# Designing a minibinder against a molybdopterin synthase sulfur carrier subunit

A phenylalanine sits between an arginine and a small, glycine-rich tail at the end of our target, the molybdopterin synthase sulfur carrier subunit of an Actinomycetes bacterium. The site runs from this aromatic ring across the neighboring strands and loops. Nothing here is tested at the bench: structures and binding effects alike are computed.

Target sequence: MQQVQVHLFAGARATSSDVIEVSPGTLTSVLEQCIAKYPSLSQAIPQCAYLVNGLTCGDMEQEISAGSRVDVLPRFAGGA

Starting binder, a helical minibinder of 78 residues: MNEFLRMVRMVIKYLFSLRKEGLVTKESMKDMLIEEFAGAASSERGRKGMELAKSMSPEEIAKYSPEELFEIFKKYMQ

Here is the predicted structure of the unmutated complex.
């Protein structure tokens, strides 16, 4: 089964890996799966901006299909 | 360099790396910059950054190197 690849910017990394593979689902589900694999991301990920297949995505309920790429980037406002 | 400018530089570099790989369009680069500066627009430099990003066409943004674009934004926001 083809996965969703989640790519993390350097400042968000709390793992030895820049890429996390998770199952398809809503953007919420994709991010929650990342946090489940690496709990240290729970503080950083919610404060980030997201690109889904190169397009900004603010809809947490958007379905993320198998084979998609999600990029997690820092926000200029610094989160919180 | 302060933390805001560090984040701007980092995001610009990352977007250009994605553009080089064909993973974002120049239109998406512009939209992302506008959206991120809009999130910081309570400050004058966030508002200025948003104004500059809106004024530039995607073609204009994409013609610069990441370093050139960052310096343009930094200078305008000072």
């Amino acid at each position: 089964m083809q996965q969703v690849q989640v790519h993390l910017f350097a400042g968000a990394r709390a793992t030895s890996s820049d890429v996390i593979e998770v199952s398809p689902g809503t953007l919420t589900s994709v991010l929650e799966q990342c946090i489940a694999k690496y709990p240290s991301l729970s503080q950083a990920i919610p404060q980030c901006a997201y690109l889904v297949n190169g397009l900004t995505c603010g809809d947490m309920e958007q379905e993320i299909s198998a084979g998609s790429r999600v990029d997690v980037l820092p926000r200029f406002a610094g989160g919180a | 360099m302060n933390e805001f400018l560090r984040m701007v530089r980092m995001v610009i570099k990352y977007l250009f790396s994605l553009r080089k790989e064909g993973l974002v369009t120049k239109e998406s680069m512009k939209d992302m910059l506008i959206e991120e500066f809009a999130g910081a627009a309570s400050s004058e430099r966030g508002r200025k950054g948003m104004e500059l990003a809106k004024s530039m066409s995607p073609e204009e943004i994409a013609k610069y190197s990441p370093e050139e674009l960052f310096e343009i934004f930094k200078k305008y926001m000072q």

Initially, the binder's Phe4, Met7, Val8 and Val11 in helix 1, with Glu36 and Phe37 in helix 2, surround the target's Phe76. The binder's Tyr14 hydrogen-bonds to the target's Asp71. Each step makes substitutions in the binder and is compared with the current lead, the best design so far.

## Step 1: Methionine in place of Glu36

What happens when this acid in helix 2 becomes nonpolar?

Result: Predicted binding is essentially unchanged, and the starting design stays. Glutamate lies against the target's Arg75 and Phe76, hydrogen-bonding to the latter's backbone. Methionine trades Arg75 for the target's Leu73 and bonds to Phe76 through its own backbone. Gains and losses may cancel.

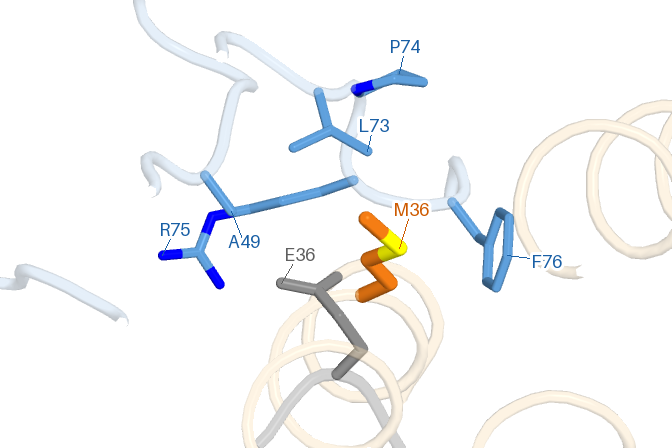
Methionine in place of Glu36 near the target's Leu73, Arg75 and Phe76, with the old side chain gray, the new one orange and target residues blue. Each close-up shows one of several predicted models, with close polar atoms joined by dashes; the text counts only contacts that most of the models share.

## Step 2: Isoleucine in place of Val8, threonine in place of Glu36

How does a branched substitution in each helix fare?

Result: Predicted affinity hardly moves, so neither is kept. Ile8 loses valine's contact with the target's Phe76, and the short Thr36 only grazes that region. New contacts elsewhere, including the binder's Leu15 with the target's Leu73, may compensate.

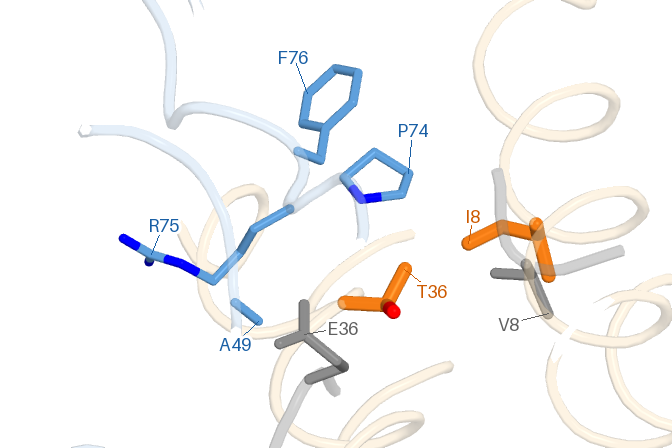
Isoleucine in place of Val8 and threonine in place of Glu36, with the target's Pro74, Arg75 and Phe76.

## Step 3: Tyrosine in place of Phe37

What does a hydroxyl on this helix 2 ring do?

Result: It is predicted to boost binding, and Tyr37 enters the current lead. Both rings rest on the target's Phe76, and no new hydrogen bond to the target appears. The binder's Leu33 now also reaches Phe76, and its Met10 reaches the target's Pro74, so the benefit may come from neighbors settling more closely.

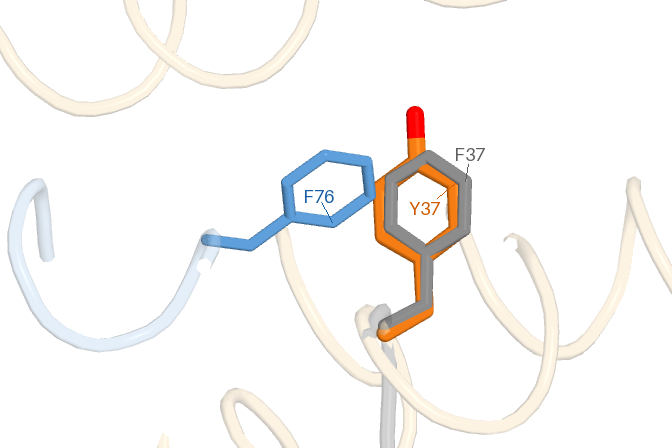
Tyrosine in place of Phe37, with the target's Phe76.

## Step 4: Valine in place of Ala40

What follows from a larger side chain late in helix 2?

Result: Predicted affinity decreases, so alanine stays. Alanine only brushes the target's Ala77, while valine presses on both Phe76 and Ala77. However, the binder's Phe4 and Leu33 lose Phe76, and its Met7 loses the target's Pro74. Extra bulk here seems to displace useful packing nearby.

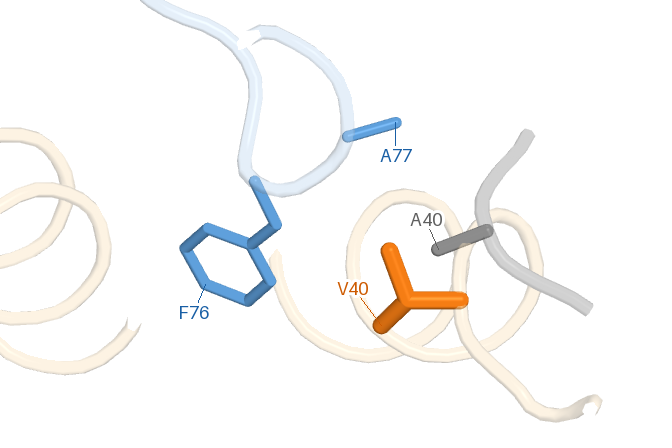
Valine in place of Ala40, with the target's Phe76 and Ala77.

## Step 5: Aspartate in place of Glu3, phenylalanine in place of Tyr14

How does helix 1 respond to a shorter acid and a ring without its hydroxyl?

Result: Predicted binding is far weaker, and the pair is dropped. No reliable bound arrangement emerges. Glu3 has no stable target contact, whereas Tyr14 hydrogen-bonds to the target's Asp71, which phenylalanine's ring cannot do. That loss is the likelier cause, though it is not tested alone.

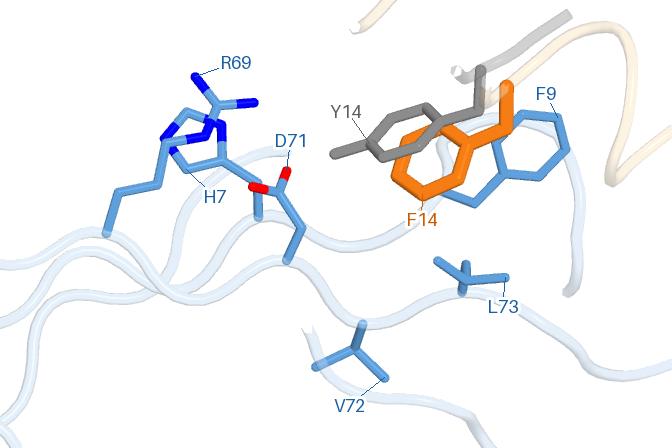
Phenylalanine in place of Tyr14, with the target's Asp71 and Leu73.

## Step 6: Leucine in place of Glu36, serine in place of Ala38

What do a nonpolar side chain and a small polar one bring to helix 2?

Result: The pair is computed to be favorable, and both join the current lead. Leu36 gives up the salt bridge glutamate has formed with the target's Arg75, but covers Leu73, Arg75 and Phe76 and bonds backbone to backbone with Phe76. Ser38 hydrogen-bonds to Arg75, where alanine makes no lasting contact. The two may divide the nonpolar and polar work, but their contributions cannot be separated.

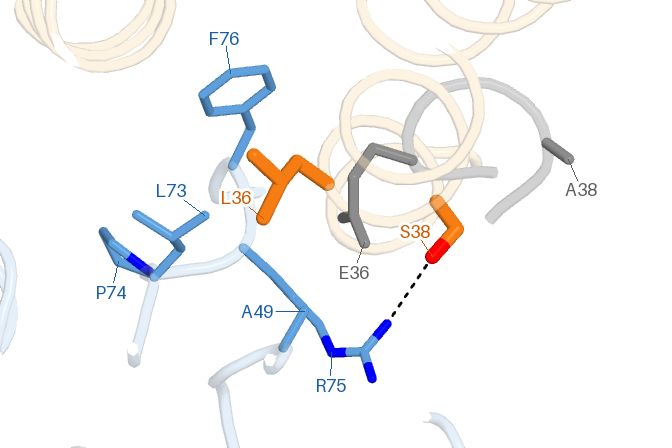
Leucine in place of Glu36 and serine in place of Ala38, with the target's Leu73, Arg75 and Phe76.

## Step 7: Glutamine in place of Ser43

What does a longer polar side chain do in the loop after helix 2?

Result: Predicted affinity stays about level, and serine remains. Serine skims the target's Gly79, while glutamine lies against Gly78 and hydrogen-bonds to its backbone. A bond to a presumably flexible tail may barely repay the cost of holding it still.

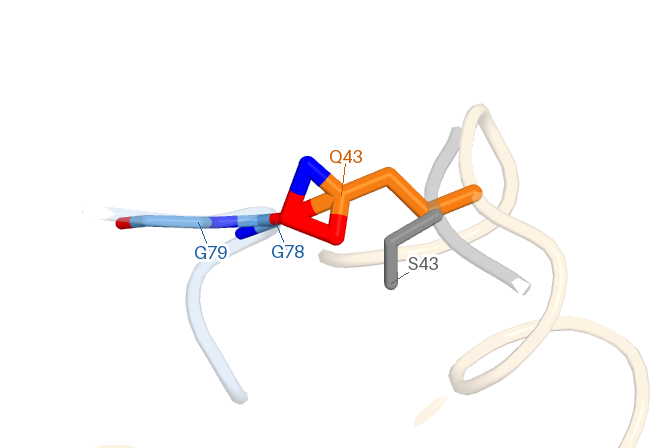
Glutamine in place of Ser43, with the target's Gly78 and Gly79.

## Step 8: Isoleucine in place of Val24, threonine in place of Leu36

What if a loop residue grows while a helix 2 residue shrinks?

Result: The combination is predicted to diminish binding and is set aside. Ile24 meets the target's Leu51, just as valine does. Thr36 keeps the backbone bond and packing with the target's Phe76 but loses Leu73 and Arg75, suggesting that it is too short to replace leucine.

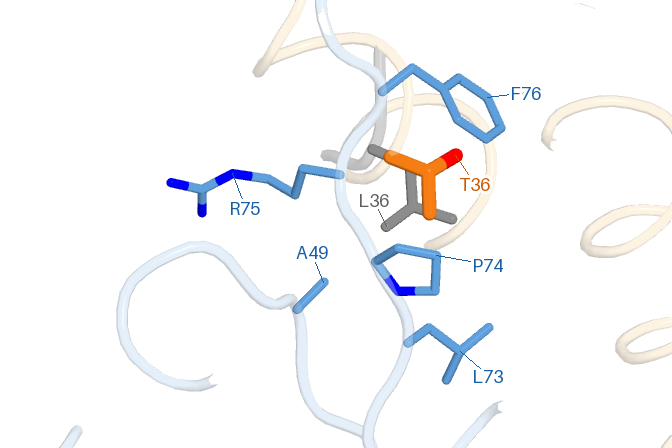
Threonine in place of Leu36, with the target's Leu73, Arg75 and Phe76.

## Step 9: Threonine in place of Leu15, tyrosine in place of Met32, arginine in place of Ala40

How does the interface take a smaller residue in helix 1 and larger ones in helix 2?

Result: Predicted affinity decreases sharply, and none is retained. Thr15, like leucine, has only a glancing contact. Tyr32 bonds to the backbone of the target's Pro74 but abandons Tyr50, Leu51 and Thr56, which flexible methionine reaches. Arg40 extends along the target's tail yet loses the backbone bond alanine now makes with Phe76. Any of these could contribute.

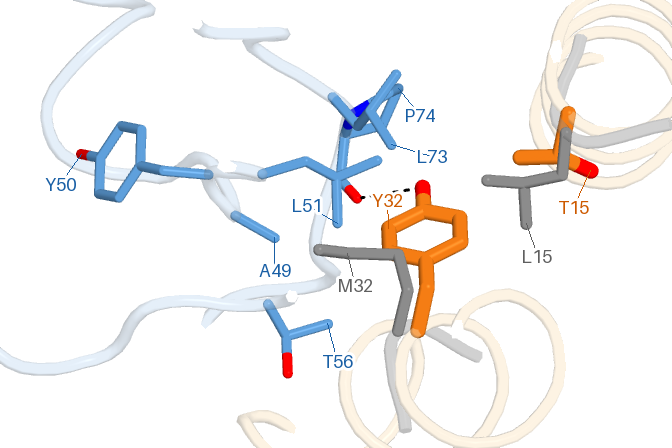
Tyrosine in place of Met32 and threonine in place of Leu15, with the target's Leu51, Thr56, Leu73 and Pro74.

## Step 10: Alanine in place of Met10, arginine in place of Leu15

What comes of trimming one helix 1 residue and charging another?

Result: These substitutions are computed to be strongly unfavorable and are discarded. The binder has no dependable placement on the target. Alanine probably cannot reach the target's Phe9 as methionine does, and Arg15 would bring charge near the target's Leu51 and Leu73. Either explanation is plausible.

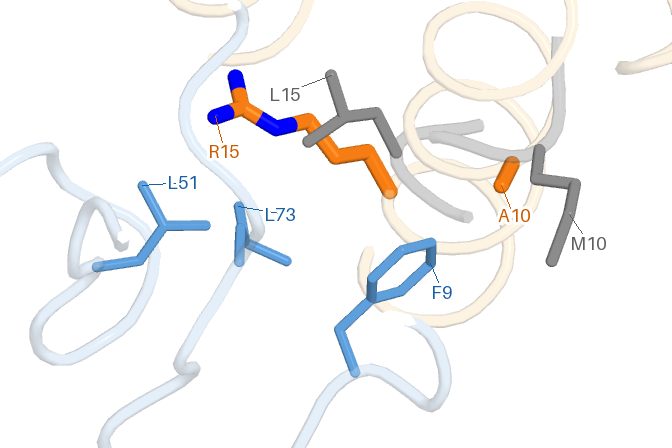
Alanine in place of Met10 and arginine in place of Leu15, with the target's Phe9, Leu51 and Leu73.

## Step 11: Arginine in place of Val24, phenylalanine in place of Asp31, methionine in place of Glu35

What if the loop gains a charge while helix 2 sheds its acids at these positions?

Result: Predicted binding is much weaker, so the current lead stands. Arg24 loses valine's contact with the target's Leu51. Phe31 leans more fully on the target's Thr56, and Met35 reaches Ala49, but glutamate's salt bridge to Arg75 disappears. The binder's Val8 and Val11 also leave the target's Phe76. The new packing apparently cannot cover these losses.

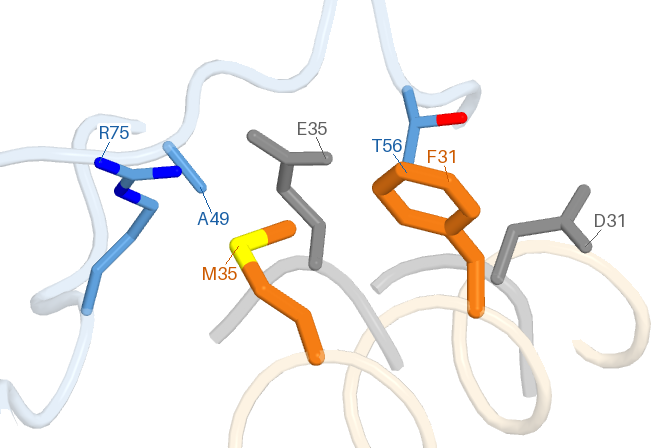
Methionine in place of Glu35 and phenylalanine in place of Asp31, with the target's Ala49, Thr56 and Arg75.

## Step 12: Isoleucine in place of Val24

What does this loop substitution do by itself?

Result: It is computed to be roughly neutral, and valine stays. Both side chains rest on the target's Leu51. This points to Thr36 as the likely source of the predicted loss in step 8.

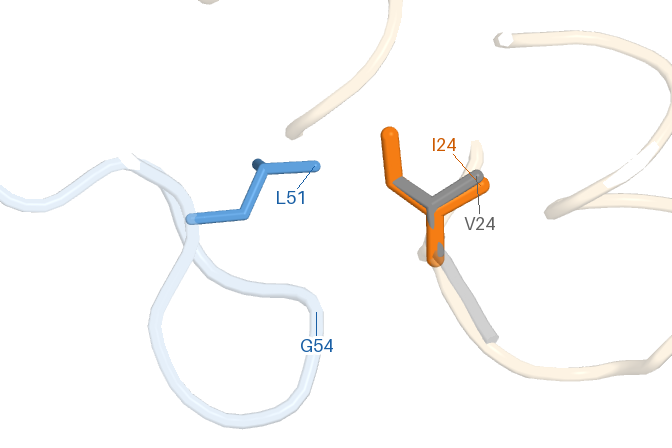
Isoleucine in place of Val24, with the target's Leu51 and Gly54.

## Step 13: Lysine in place of Leu15, methionine in place of Gly39, asparagine in place of Ser43

How do substitutions fare at positions that only skirt the target?

Result: Together they are predicted to diminish binding greatly and are not kept. The complex is too uncertain to assign new contacts. Lys15 would put charge near the target's Leu51 and Leu73, and Met39 may crowd the stretch from Arg75 to Gly78 that glycine lies beside. Asn43's share is unknown.

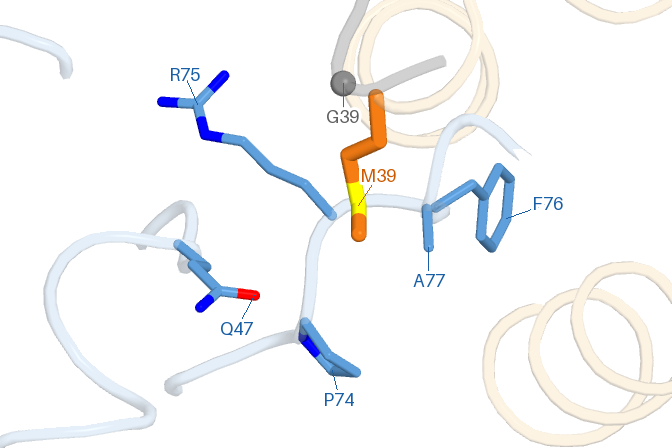
Methionine in place of Gly39, laid onto the earlier design's pose, with the target's Arg75, Phe76 and Ala77.

## Step 14: Tyrosine in place of Val8, threonine in place of Ser28

What does added bulk do at opposite ends of the site?

Result: Predicted affinity decreases, and both are left behind. Tyr8 contacts the target's Phe76, as valine does. In helix 2, Thr28 loses serine's hydrogen bonds to the target's Gly54 and Thr56, while the binder's Leu23 and Val24 shift away from their partners. Threonine's methyl may fit poorly, though the tyrosine could also be responsible.

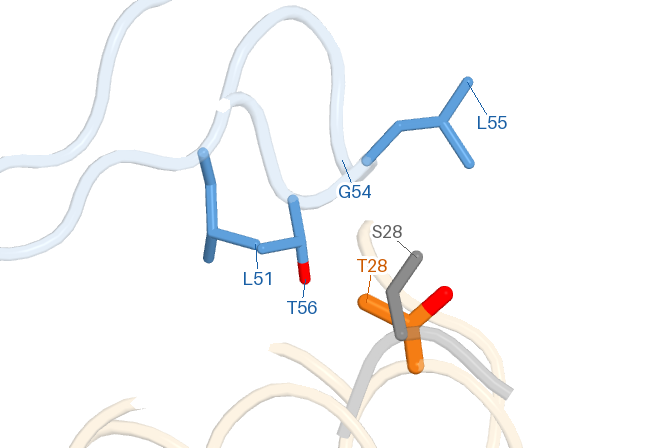
Threonine in place of Ser28, with the target's Gly54 and Thr56.

## Step 15: Glycine in place of Asp31, glutamine in place of Leu36, glycine in place of Ala40

How does helix 2 fare with added flexibility and an amide?

Result: The set is computed to be unfavorable and is not adopted. Position 31 stays marginal to the interface. Gln36 hydrogen-bonds to the backbone of the target's Pro74 and Phe76 but loses leucine's packing on Leu73 and Arg75. Gly40 loses alanine's hold on Phe76, and the glycines may also loosen the helix.

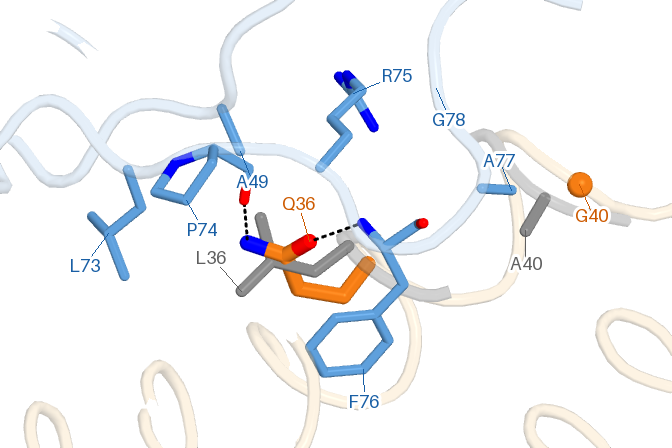
Glutamine in place of Leu36 and glycine in place of Ala40, with the target's Leu73, Pro74, Phe76 and Ala77.

## Step 16: Isoleucine in place of Leu18

What does moving a branch point do late in helix 1?

Result: Predicted binding is about the same, so leucine remains. Both isomers sit at the fringe of the target's Leu51, Arg69 and Asp71, where their exact shape probably matters little.

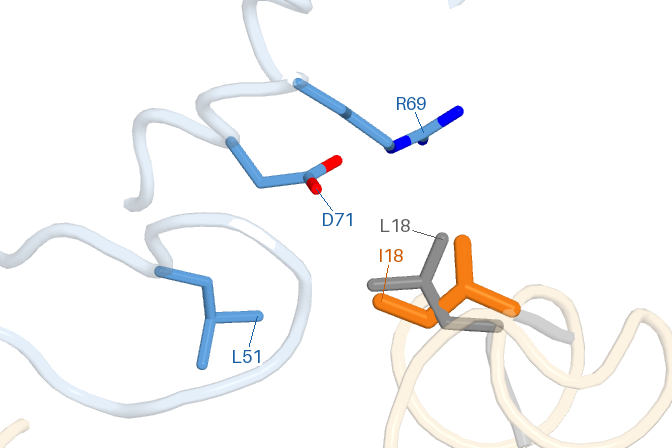
Isoleucine in place of Leu18, with the target's Leu51, Arg69 and Asp71.

## Step 17: Isoleucine in place of Met32

What happens with a shorter nonpolar residue at this helix 2 position?

Result: Predicted affinity shows little change, and methionine stays. Isoleucine keeps the target's Leu51 and Thr56 but gives up Ala49, Tyr50 and Leu73. Those contacts may be dispensable, or offset by gains such as a hydrogen bond from the binder's Tyr14 to the target's Arg69.

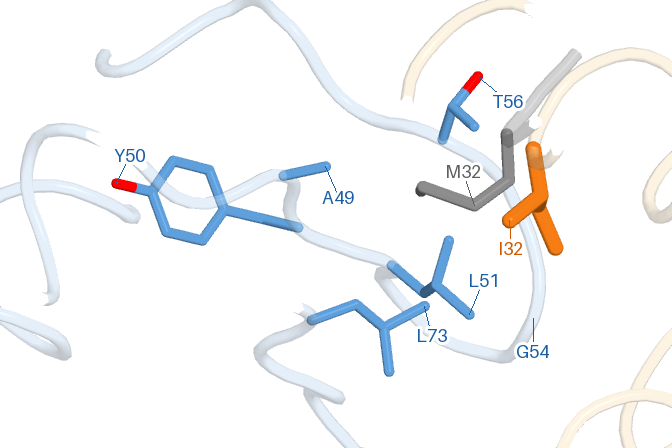
Isoleucine in place of Met32, with the target's Ala49, Tyr50, Leu51, Thr56 and Leu73.

## Step 18: Alanine in place of Val11, arginine in place of Tyr14, alanine in place of Ser28

What if helix 1 gains a positive charge while a residue in each helix shrinks?

Result: Predicted binding is stronger, and all three are carried forward. Arg14 replaces tyrosine's hydrogen bond to the target's Asp71 with a salt bridge, still lies on Leu73, and bonds to the backbone of His7, Leu8 and Val72. Ala11 keeps the target's Phe76 but releases Phe9, perhaps making room for arginine. Ala28 gives up serine's hydrogen bonds. Arginine's network is the most plausible gain, although no variant isolates it.

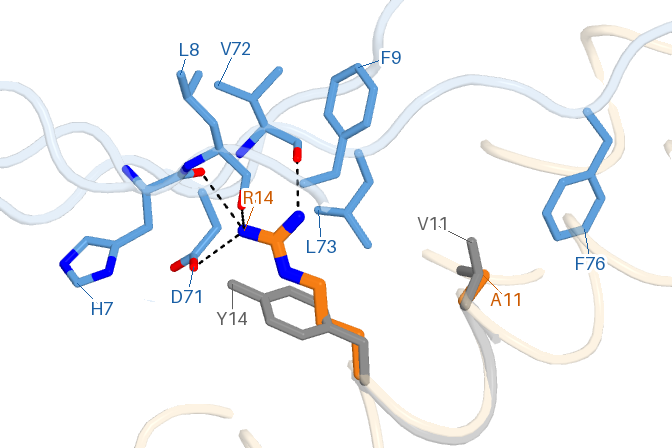
Arginine in place of Tyr14 and alanine in place of Val11, with the target's His7, Leu8, Asp71, Val72 and Phe76.

## The final design

The best design overall carries Ala11, Arg14, Ala28, Leu36, Tyr37 and Ser38. Its interface is modelled with confidence, and its predicted binding is far stronger than that of the starting binder.

Final sequence: MNEFLRMVRMAIKRLFSLRKEGLVTKEAMKDMLIELYSGAASSERGRKGMELAKSMSPEEIAKYSPEELFEIFKKYMQ

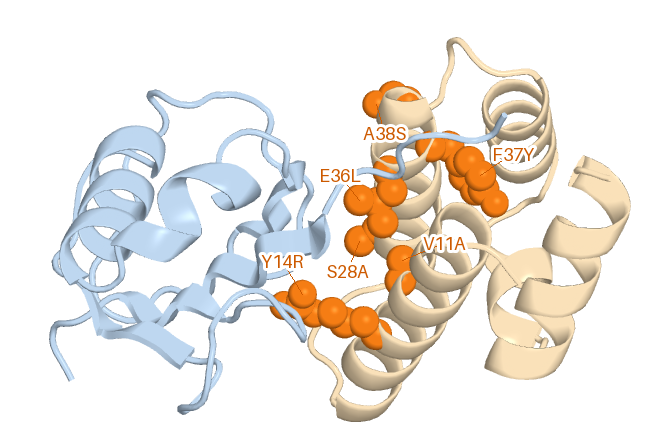
The whole final complex, with the target pale blue, the binder pale orange and side chains that differ from the start as orange spheres.

## What does this target want from a binder?

The predictions favor a snug, largely nonpolar enclosure for the target's Phe76, built from the binder's Phe4, Met7, Val8, Ala11, Leu36, Tyr37 and Ala40. They prefer tyrosine to phenylalanine at 37 and alanine to valine at 40. At 36 they favor leucine, which also reaches the target's Leu73 and arrives together with Ser38.

Around that enclosure, the predictions favor polar partners for the target's charges: a hydrogen-bond donor at binder position 14 facing Asp71, with arginine in the best design, and Glu35 facing Arg75. Moderate nonpolar side chains suit binder positions 24 and 32, near the target's Leu51 and Gly54, and isoleucine is tolerated there and at 18.

The main things to avoid are extra bulk at binder position 40 and trading Leu36 for a polar residue. Polar or charged residues at 15, methionine at 39 and phenylalanine at 14 also accompany large predicted losses, though only in combination with other substitutions. Throughout, a new contact is worth judging by what its neighbors give up.